A histidine in a surface loop marks one end of the binding site on this target, a response regulatory domain-containing protein from Flavobacteriales. The rest of the site combines polar loops with a largely hydrophobic helix face. The binder is a 66-residue helical miniprotein. All structures and binding effects here are computed estimates and would need experiments to confirm them.

Target sequence: MDNITIGLVDDHEIVRQGLKVLLTKIGTYNVTHEFSSGNDLLAALPVQNSPSLWIIDYSMPGLNGVEVIKALDEMGADYKALLLTQHLDESIINAAYHYGARGFLNKNCSAFDLKYAIENIATTGYNNVVEILKRLRKYDPDPVSLKTEVVILTARERDFLRLVCDERELTYDQMADLMSVSLKSIESYRTALFEKYDIKSKVGLVLFSYKHRLTEPFL

Starting binder: MKKEELKEAQEYLEKVKKEYNEIEKKIKNGEEVSEDELRRYNILEWEIMVLEVLIEKLIKEIEEEQ

In silico complex, binder last:
């Protein structure tokens, strides 16, 4: 096991102390830097002996976790950020990855999910949305509230979503090739789902499929 | 010092567990649970996990100092 150094950004001191203890229990991790706000982190950068990974809470007064990740990206110094969030919201997760987050975790995750995310980012540099949600489904049988929304898919829309949720992170061109259709057909399936279910991004399609158990690996 | 930290953590955990159990009861009874309540439920579950780890460590440290 590599000795992974971690910086923590979380405004709730007692919760942050609990997370430090958890991190030392689940792996060979050393918490080398702590900040109680995003503003304090940004004011201190660049720090001596920068940690391998920053774990950044979303819900903070002042700058939220996504705004912190955006600011880190603007500095251009390849900071590796893992977002902790209570929200499985398309806008939050999409924005985090747009600004270069290397992963996210929902705050209902297990200690094993936290360990997996840290080590995957440390070894591969990135933990994609599908991989994260697949793991949440497998190790956290979270009771999803019964939803009132009825999801009706054509055969082509189902095939499209299966490819959208592929761990390989396929491009739309690659999906078109695999389905033996034009790129315009793929865009039509996307647009139909976007309009029908008020989805705004590829991340949104993945979260939608996860939430409604529409395809592998979220069944 | 550590005894004060332990007491603070235990009191906070009790408060968090009370709220968590109220939401959990609604879920088990099939009552309506809003998106905000589900987000709160997830936050509370996370807090319970990390607080229990902290409390365990503080108890061990207090015992070792005695």
């Amino acid at each position: 096991m590599d000795n992974i150094t971690i910086g923590l950004v979380d405004d709730h001191e007692i919760v942050r102390q609990g997370l430090k203890v958890l991190l030392t229990k689940i792996g060979t991790y050393n918490v080398t830097h702590e900040f109680s706000s995003g503003n304090d982190l940004l004011a201190a950068l660049p720090v001596q002996n920068s940690p391998s990974l920053w774990i950044i809470d979303y819900s903070m007064p002042g700058l939220n976790g996504v705004e912190v990740i955006k600011a880190l990206d603007e500095m251009g110094a390849d900071y590796k950020a893992l977002l902790l969030t209570q929200h499985l919201d398309e806008s939050i997760i999409n924005a985090a990855y747009h600004y270069g987050a290397r992963g996210f975790l929902n705050k209902n995750c297990s200690a094993f999910d936290l360990k997996y995310a840290i080590e995957n980012i440390a070894t591969t540099g990135y933990n994609n949305v599908v991989e994260i949600l697949k793991r949440l489904r497998k190790y956290d049988p979270d009771p999803v509230s019964l939803k009132t929304e009825v999801v009706i898919l054509t055969a082509r829309e189902r095939d499209f979503l299966r490819l959208v949720c592929d761990e390989r992170e396929l491009t739309y061109d690659q999906m078109a090739d695999l389905m033996s259709v034009s790129l315009k057909s793929i865009e039509s399936y996307r647009t139909a789902l976007f309009e029908k279910y008020d989805i705004k991004s590829k991340v949104g399609l993945v979260l939608f499929s996860y939430k409604h158990r529409l395809t592998e690996p979220f069944l | 010092m550590k005894k004060e930290e332990l007491k603070e953590a235990q009191e906070y955990l009790e408060k968090v567990k009370k709220e968590y159990n109220e939401i959990e009861k609604k879920i088990k009874n099939g009552e309506e649970v809003s998106e905000d309540e589900l987000r709160r439920y997830n936050i509370l579950e996370w807090e319970i996990m990390v607080l229990e780890v902290l409390i365990e460590k503080l108890i061990k440290e207090i015992e070792e100092e005695q």

Each round makes one or two swaps in the binder and is compared with the parent sequence, the best design up to that point.

## Round 1: Asn42Tyr and Glu45Phe

With Asn42Tyr and Glu45Phe, the modelled interaction gets much weaker. On the binder's second helix, Asn42 rests against the target's Asn108, which Glu45 only grazes. The variant has no reliable placement. Two aromatic rings may be too bulky for this polar loop, though their effects cannot be separated.

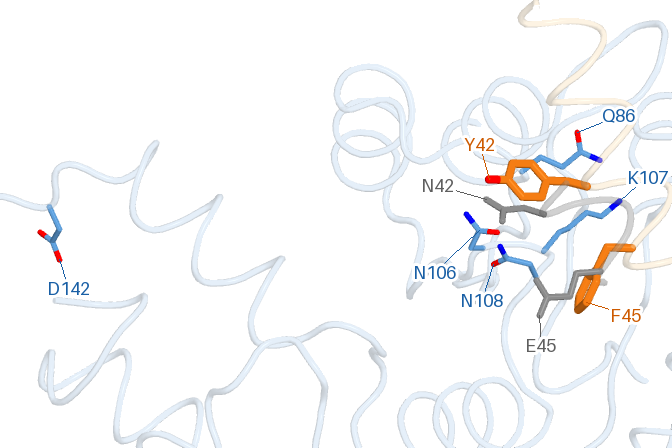
Asn42Tyr and Glu45Phe near the target's Gln86, Asn106, Lys107 and Asn108, with old side chains gray, new ones orange and target residues blue. Here and below, any dashes link polar atoms that lie close in one sampled model; the description keeps to bonds found in a majority of the models.

## Round 2: Met49Gln

Met49Gln greatly weakens the modelled interaction. Met49, also on the second helix, lies against the target's Leu22, and with glutamine the binder's position becomes uncertain. The two side chains are similar in length, so the likely problem is a polar amide facing a hydrophobic neighbour.

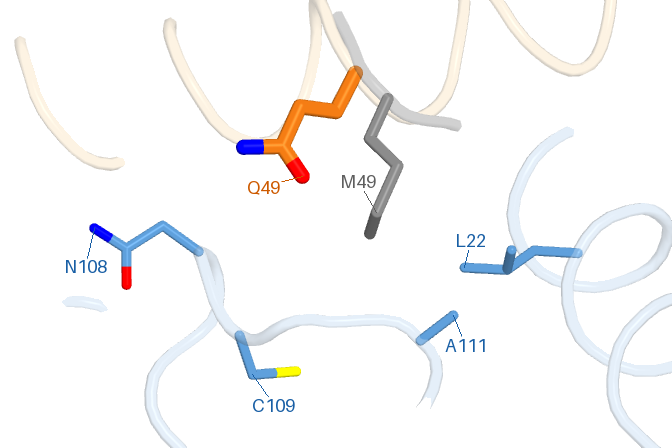
Met49Gln beside the target's Leu22, Cys109 and Ala111.

## Round 3: Arg39Asp

Arg39Asp makes the modelled interaction much stronger. Early in the second helix, Arg39 touches and hydrogen-bonds to the target's His87. Aspartate does both and also meets the target's Gln86. Elsewhere, binder Asn42 gains a hydrogen bond to target Asn106, and binder Leu54 reaches target Gly18. A short carboxylate may suit the histidine better and let the helix settle closer. Asp39 is carried forward.

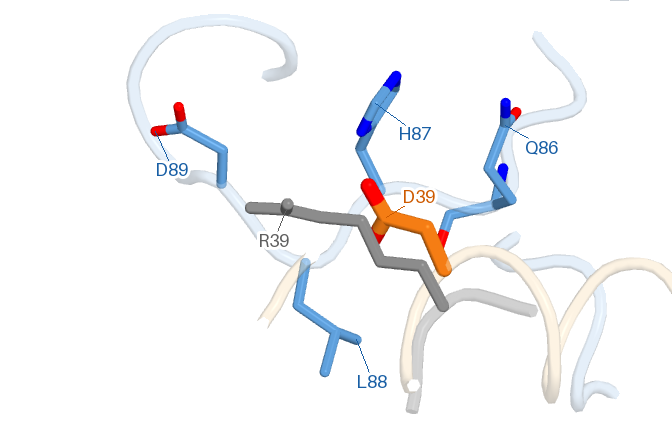
Arg39Asp beside the target's Gln86, His87 and Leu88.

## Round 4: Ala9Arg

After Ala9Arg, the modelled interaction is far weaker. Ala9, on the binder's first helix, only brushes the target's Ile14, and the variant cannot be placed with confidence. So small a contact does not explain the loss, although a long, charged side chain may lack room here.

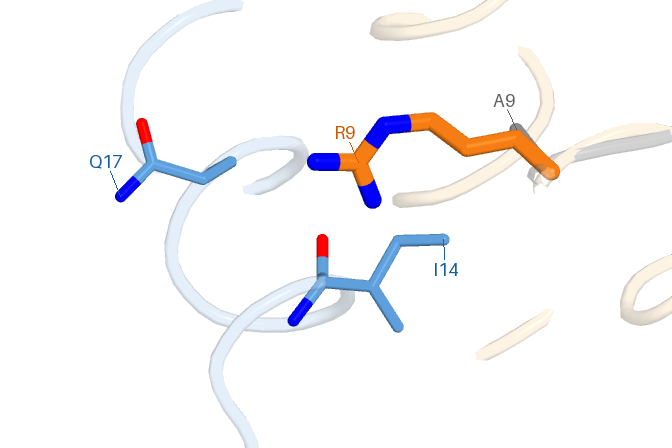
Ala9Arg, laid onto the parent's pose, near the target's Ile14 and Gln17.

## Round 5: Leu54Thr

Leu54Thr sharply weakens the modelled interaction. Leu54 covers Gln17 and Gly18 on the target's helix, whereas the threonine variant finds no dependable binding position. Glycine leaves a shallow hollow that the shorter, more polar threonine probably cannot fill.

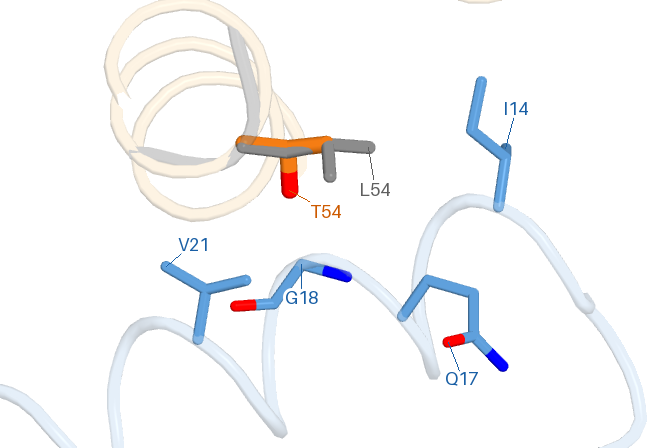
Leu54Thr, laid onto the parent's pose, facing the target's Gln17 and Gly18.

## Round 6: Asp39Asn and Glu56Gln

Together, Asp39Asn and Glu56Gln leave the modelled interaction much weaker. In the parent sequence, Asp39 hydrogen-bonds to the target's His87, and Glu56 forms a salt bridge with the target's Lys25. The variant's placement is unreliable. Both swaps keep the shape and remove a negative charge, suggesting that at least one of those charges matters.

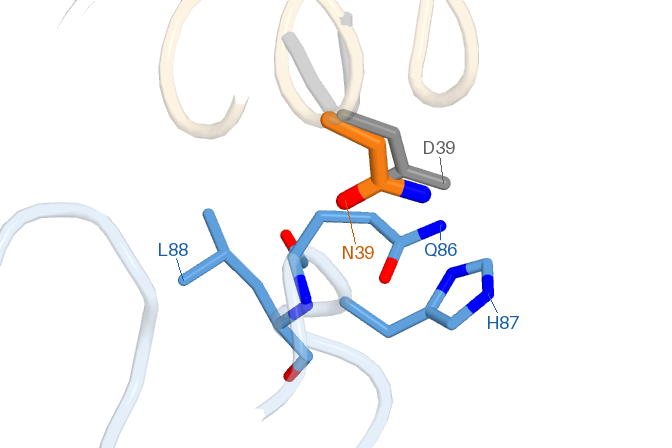
Asp39Asn, laid onto the parent's pose, beside the target's Gln86, His87 and Leu88.

## Round 7: Asn42Arg

Asn42Arg leaves the modelled interaction essentially unchanged. Like asparagine, arginine touches the target's Gln86 and hydrogen-bonds to its backbone. It gives up the bond to target Asn106 but reaches Leu88 and Asn108, while binder Asp39 loses its packing against target His87. The gains and losses appear to cancel, and Asn42 stays.

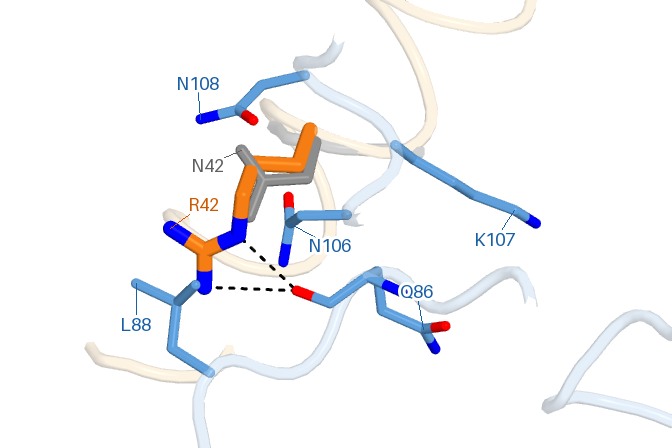
Asn42Arg among the target's Gln86, Leu88, Asn106 and Asn108.

## Round 8: Ala9Leu and Met49Arg

The pair Ala9Leu and Met49Arg gives a far weaker modelled interaction. In the parent sequence, Ala9 skims the target's Ile14, and Met49 sits against the target's Leu22 and Ala111. No trustworthy pose emerges for the variant. A charge on that hydrophobic patch would fit the result of round 2, but extra bulk at position 9 could also be responsible.

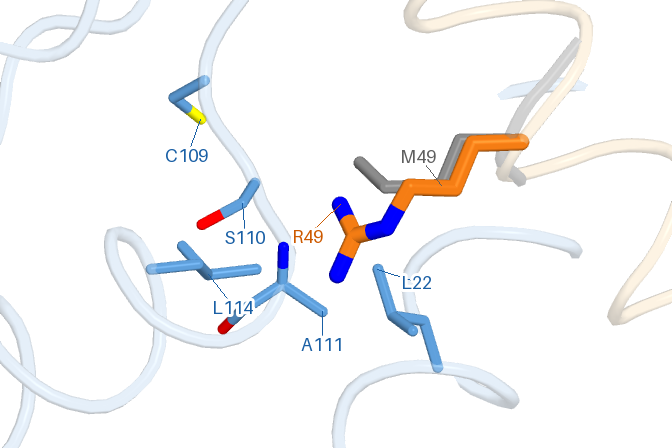
Met49Arg, laid onto the parent's pose, near the target's Leu22, Ala111 and Leu114.

## Round 9: Asp39Thr

With Asp39Thr, the modelled interaction weakens greatly. Aspartate's contacts with the target's Gln86 and His87 give way to an uncertain placement. Threonine can form hydrogen bonds, but it is neutral and has less reach. Taken with the arginine and asparagine variants, this suggests that the loop prefers a carboxylate.

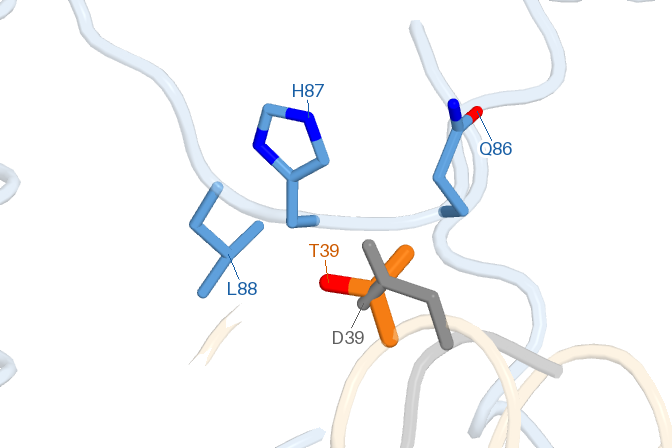
Asp39Thr next to the target's Gln86 and His87.

## Round 10: Met49Glu

Met49Glu makes the modelled interaction much weaker. Methionine spans the target's Leu22 and Ala111, while the glutamate variant has no well-defined pose. Amide, basic and acidic replacements have all fared poorly, the basic one alongside another swap, so the patch probably needs a nonpolar partner.

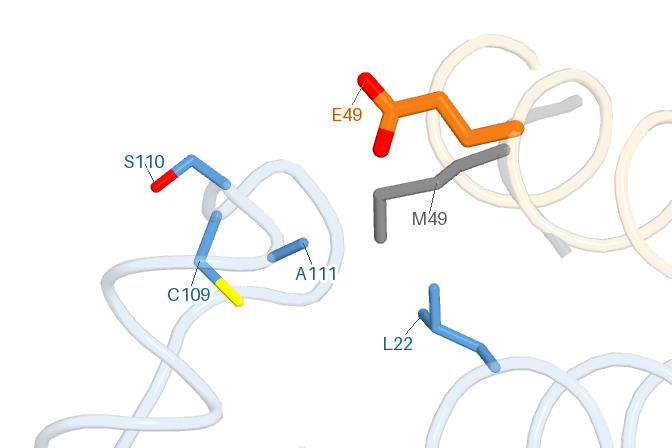
Met49Glu near the target's Leu22, Ser110 and Ala111.

## Round 11: Val53Thr

Under Val53Thr, the modelled interaction becomes far weaker. Valine meets Val21, Leu22 and Lys25 on the target's helix, and threonine keeps the first two contacts. That small difference hardly accounts for the loss. Threonine replaces a methyl with a hydroxyl, which may be costly to bury against two hydrophobic residues.

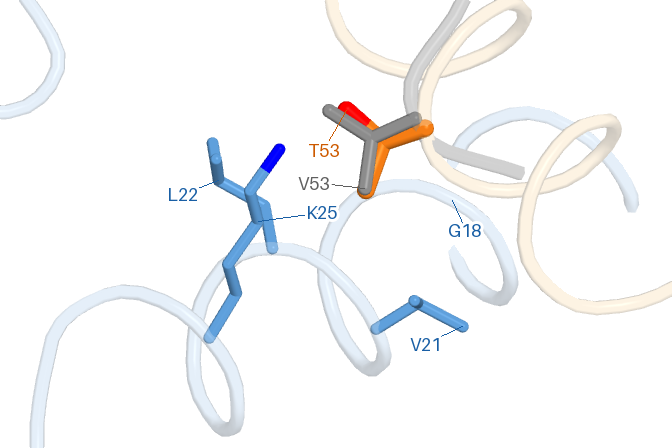
Val53Thr facing the target's Val21, Leu22 and Lys25.

## Round 12: Leu51Phe and Leu54Thr

Combining Leu51Phe with Leu54Thr weakens the modelled interaction considerably. In the parent sequence, Leu51 leans on the target's Ile14, and Leu54 on the target's Gln17 and Gly18. The variant cannot be positioned reliably. Leu54Thr alone has a similar effect, so the influence of phenylalanine remains unknown.

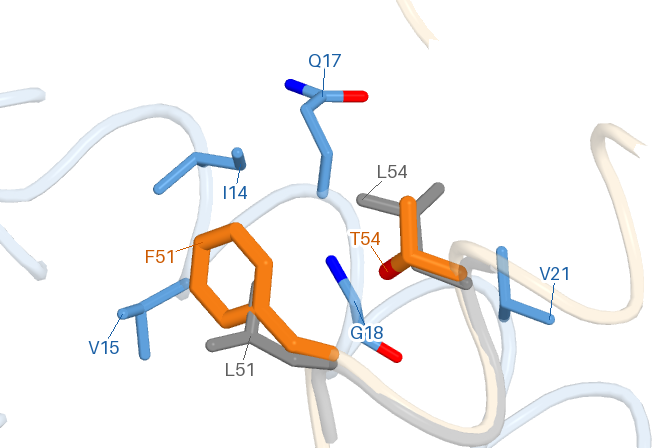
Leu51Phe and Leu54Thr, laid onto the parent's pose, along the target's Ile14, Gln17 and Gly18.

## Round 13: Ile43Leu

Ile43Leu strengthens the modelled interaction. Isoleucine touches the target's Gln86, and leucine reaches Lys107 as well. Nearby, binder Leu38 now meets the target's Leu88, and binder Asp39 hydrogen-bonds to that residue's backbone. Leucine branches farther from the main chain and favors helices, which may help this segment sit against the loops. Leu43 joins the parent sequence.

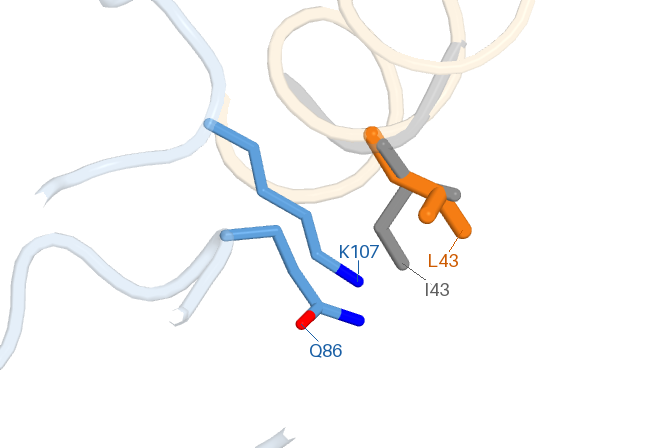
Ile43Leu beside the target's Gln86 and Lys107.

## Round 14: Glu8Phe and Tyr12Thr

With Glu8Phe and Tyr12Thr, both on the first helix, the modelled interaction gets weaker. Tyr12 lies against the target's His12 and Ile14 and hydrogen-bonds to the histidine, whereas threonine only grazes Ile14. Phe8 makes fuller contact with that isoleucine than Glu8 does, and binder Leu54 also reaches it. These gains may not offset the lost tyrosine, though neither swap is tested alone.

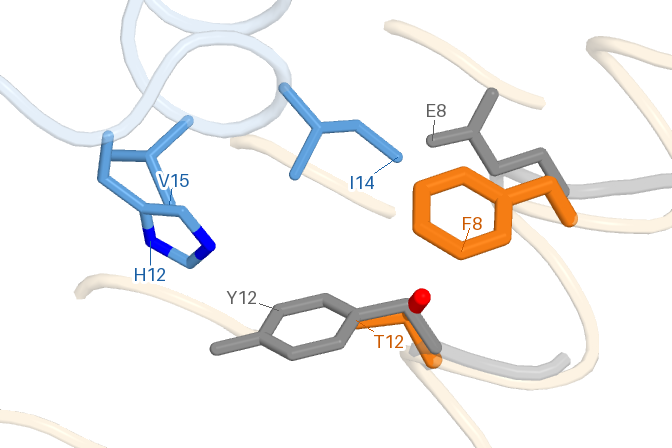
Glu8Phe and Tyr12Thr near the target's His12, Ile14 and Val15.

## Round 15: Glu35Lys and Lys57Arg

Glu35Lys with Lys57Arg leaves the modelled interaction about the same. Glu35 has only marginal contact with the target's Leu88 and Asp89, while lysine forms a salt bridge with Asp89. Arg57 keeps lysine's contact with target Val21 and adds a hydrogen bond to Thr24. However, binder Leu38 and Asp39 lose their links to target Leu88, perhaps cancelling the gains. Neither swap is kept.

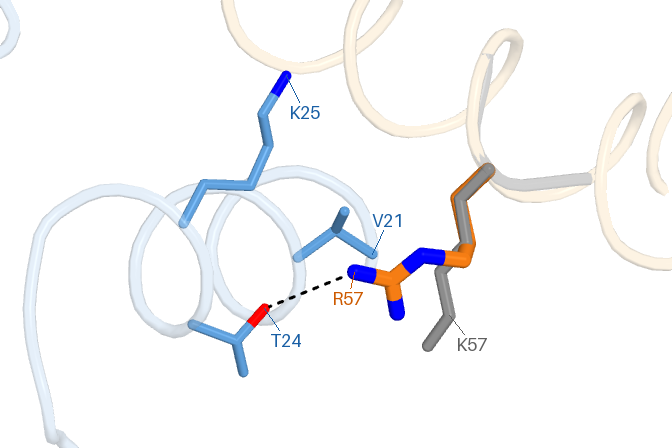
Lys57Arg near the target's Val21, Thr24 and Lys25.

## Round 16: Lys57Arg

On its own, Lys57Arg makes no clear difference to the modelled interaction. Both side chains rest against the target's Val21, and the bond to target Thr24 does not recur. Either long aliphatic stem seems adequate, and Lys57 stays.

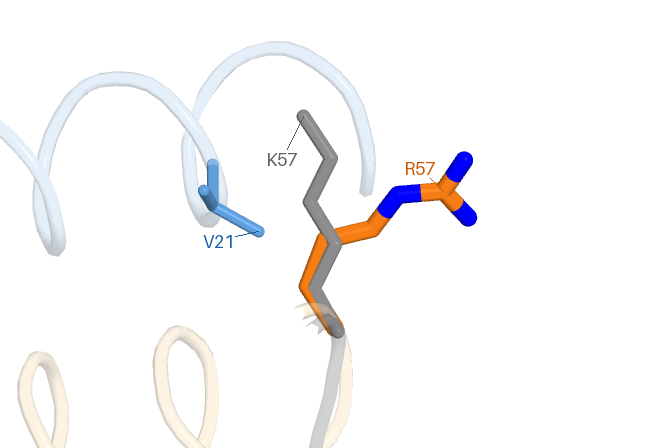
Lys57Arg beside the target's Val21.

## Round 17: Glu45Asn and Val53Ala

With Glu45Asn and Val53Ala, the modelled interaction gets stronger. Asn45 keeps glutamate's contact with the target's Asn108 and adds hydrogen bonds to the backbone of Lys107 and Cys109. Ala53, like valine, touches the target's Val21 and Leu22, and unlike threonine it brings no hydroxyl. Binder Asn42 gains packing against target Asn106, and binder Met49 against target Ser110. The new hydrogen bonds are a plausible cause, but the two swaps cannot be separated. Both are carried forward.

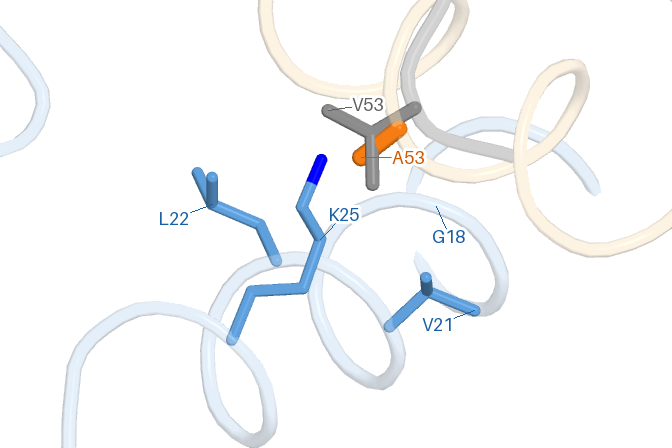
Val53Ala facing the target's Gly18, Val21 and Leu22.

## The final design

The best design carries Arg39Asp, Ile43Leu, Glu45Asn and Val53Ala. Its modelled interaction is much stronger than that of the starting binder, and its interface is predicted with confidence.

Final binder: MKKEELKEAQEYLEKVKKEYNEIEKKIKNGEEVSEDELDRYNLLNWEIMVLEALIEKLIKEIEEEQ

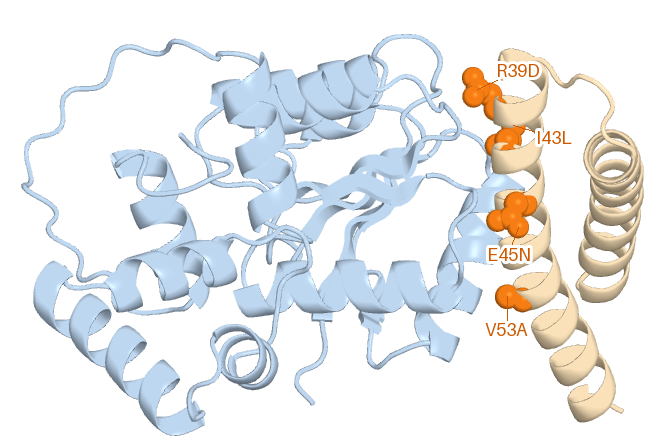
The final complex, with the target pale blue, the binder pale orange and the side chains that differ from the start as orange spheres.

## What the target wants

The predictions favor a helix with a nonpolar centre. Binder Trp46, never varied, contacts the target's Leu19, Leu84, Lys107, Cys109 and Leu114. Binder Met49, Val50, Leu51 and a small nonpolar residue at 53 cover the target's helix from Ile14 to Leu22. Leucine is preferred to threonine at binder position 54, although its direct contacts fade in the final model.

Against the target's loops, the predictions favor aspartate at binder position 39 for His87, leucine at 43 for Gln86, and hydrogen-bonding side chains at 42 and 45, where asparagine reaches the target's backbone. At the edges, binder Tyr12 and the salt bridge from binder Glu56 to target Lys25 appear worth keeping, though each is changed only as part of a pair. Lysine and arginine serve equally at 57.

The predictions disfavor polar side chains at binder positions 49, 53 and 54, loss of the carboxylate at 39, paired aromatic rings at 42 and 45, and probably any large side chain at 9.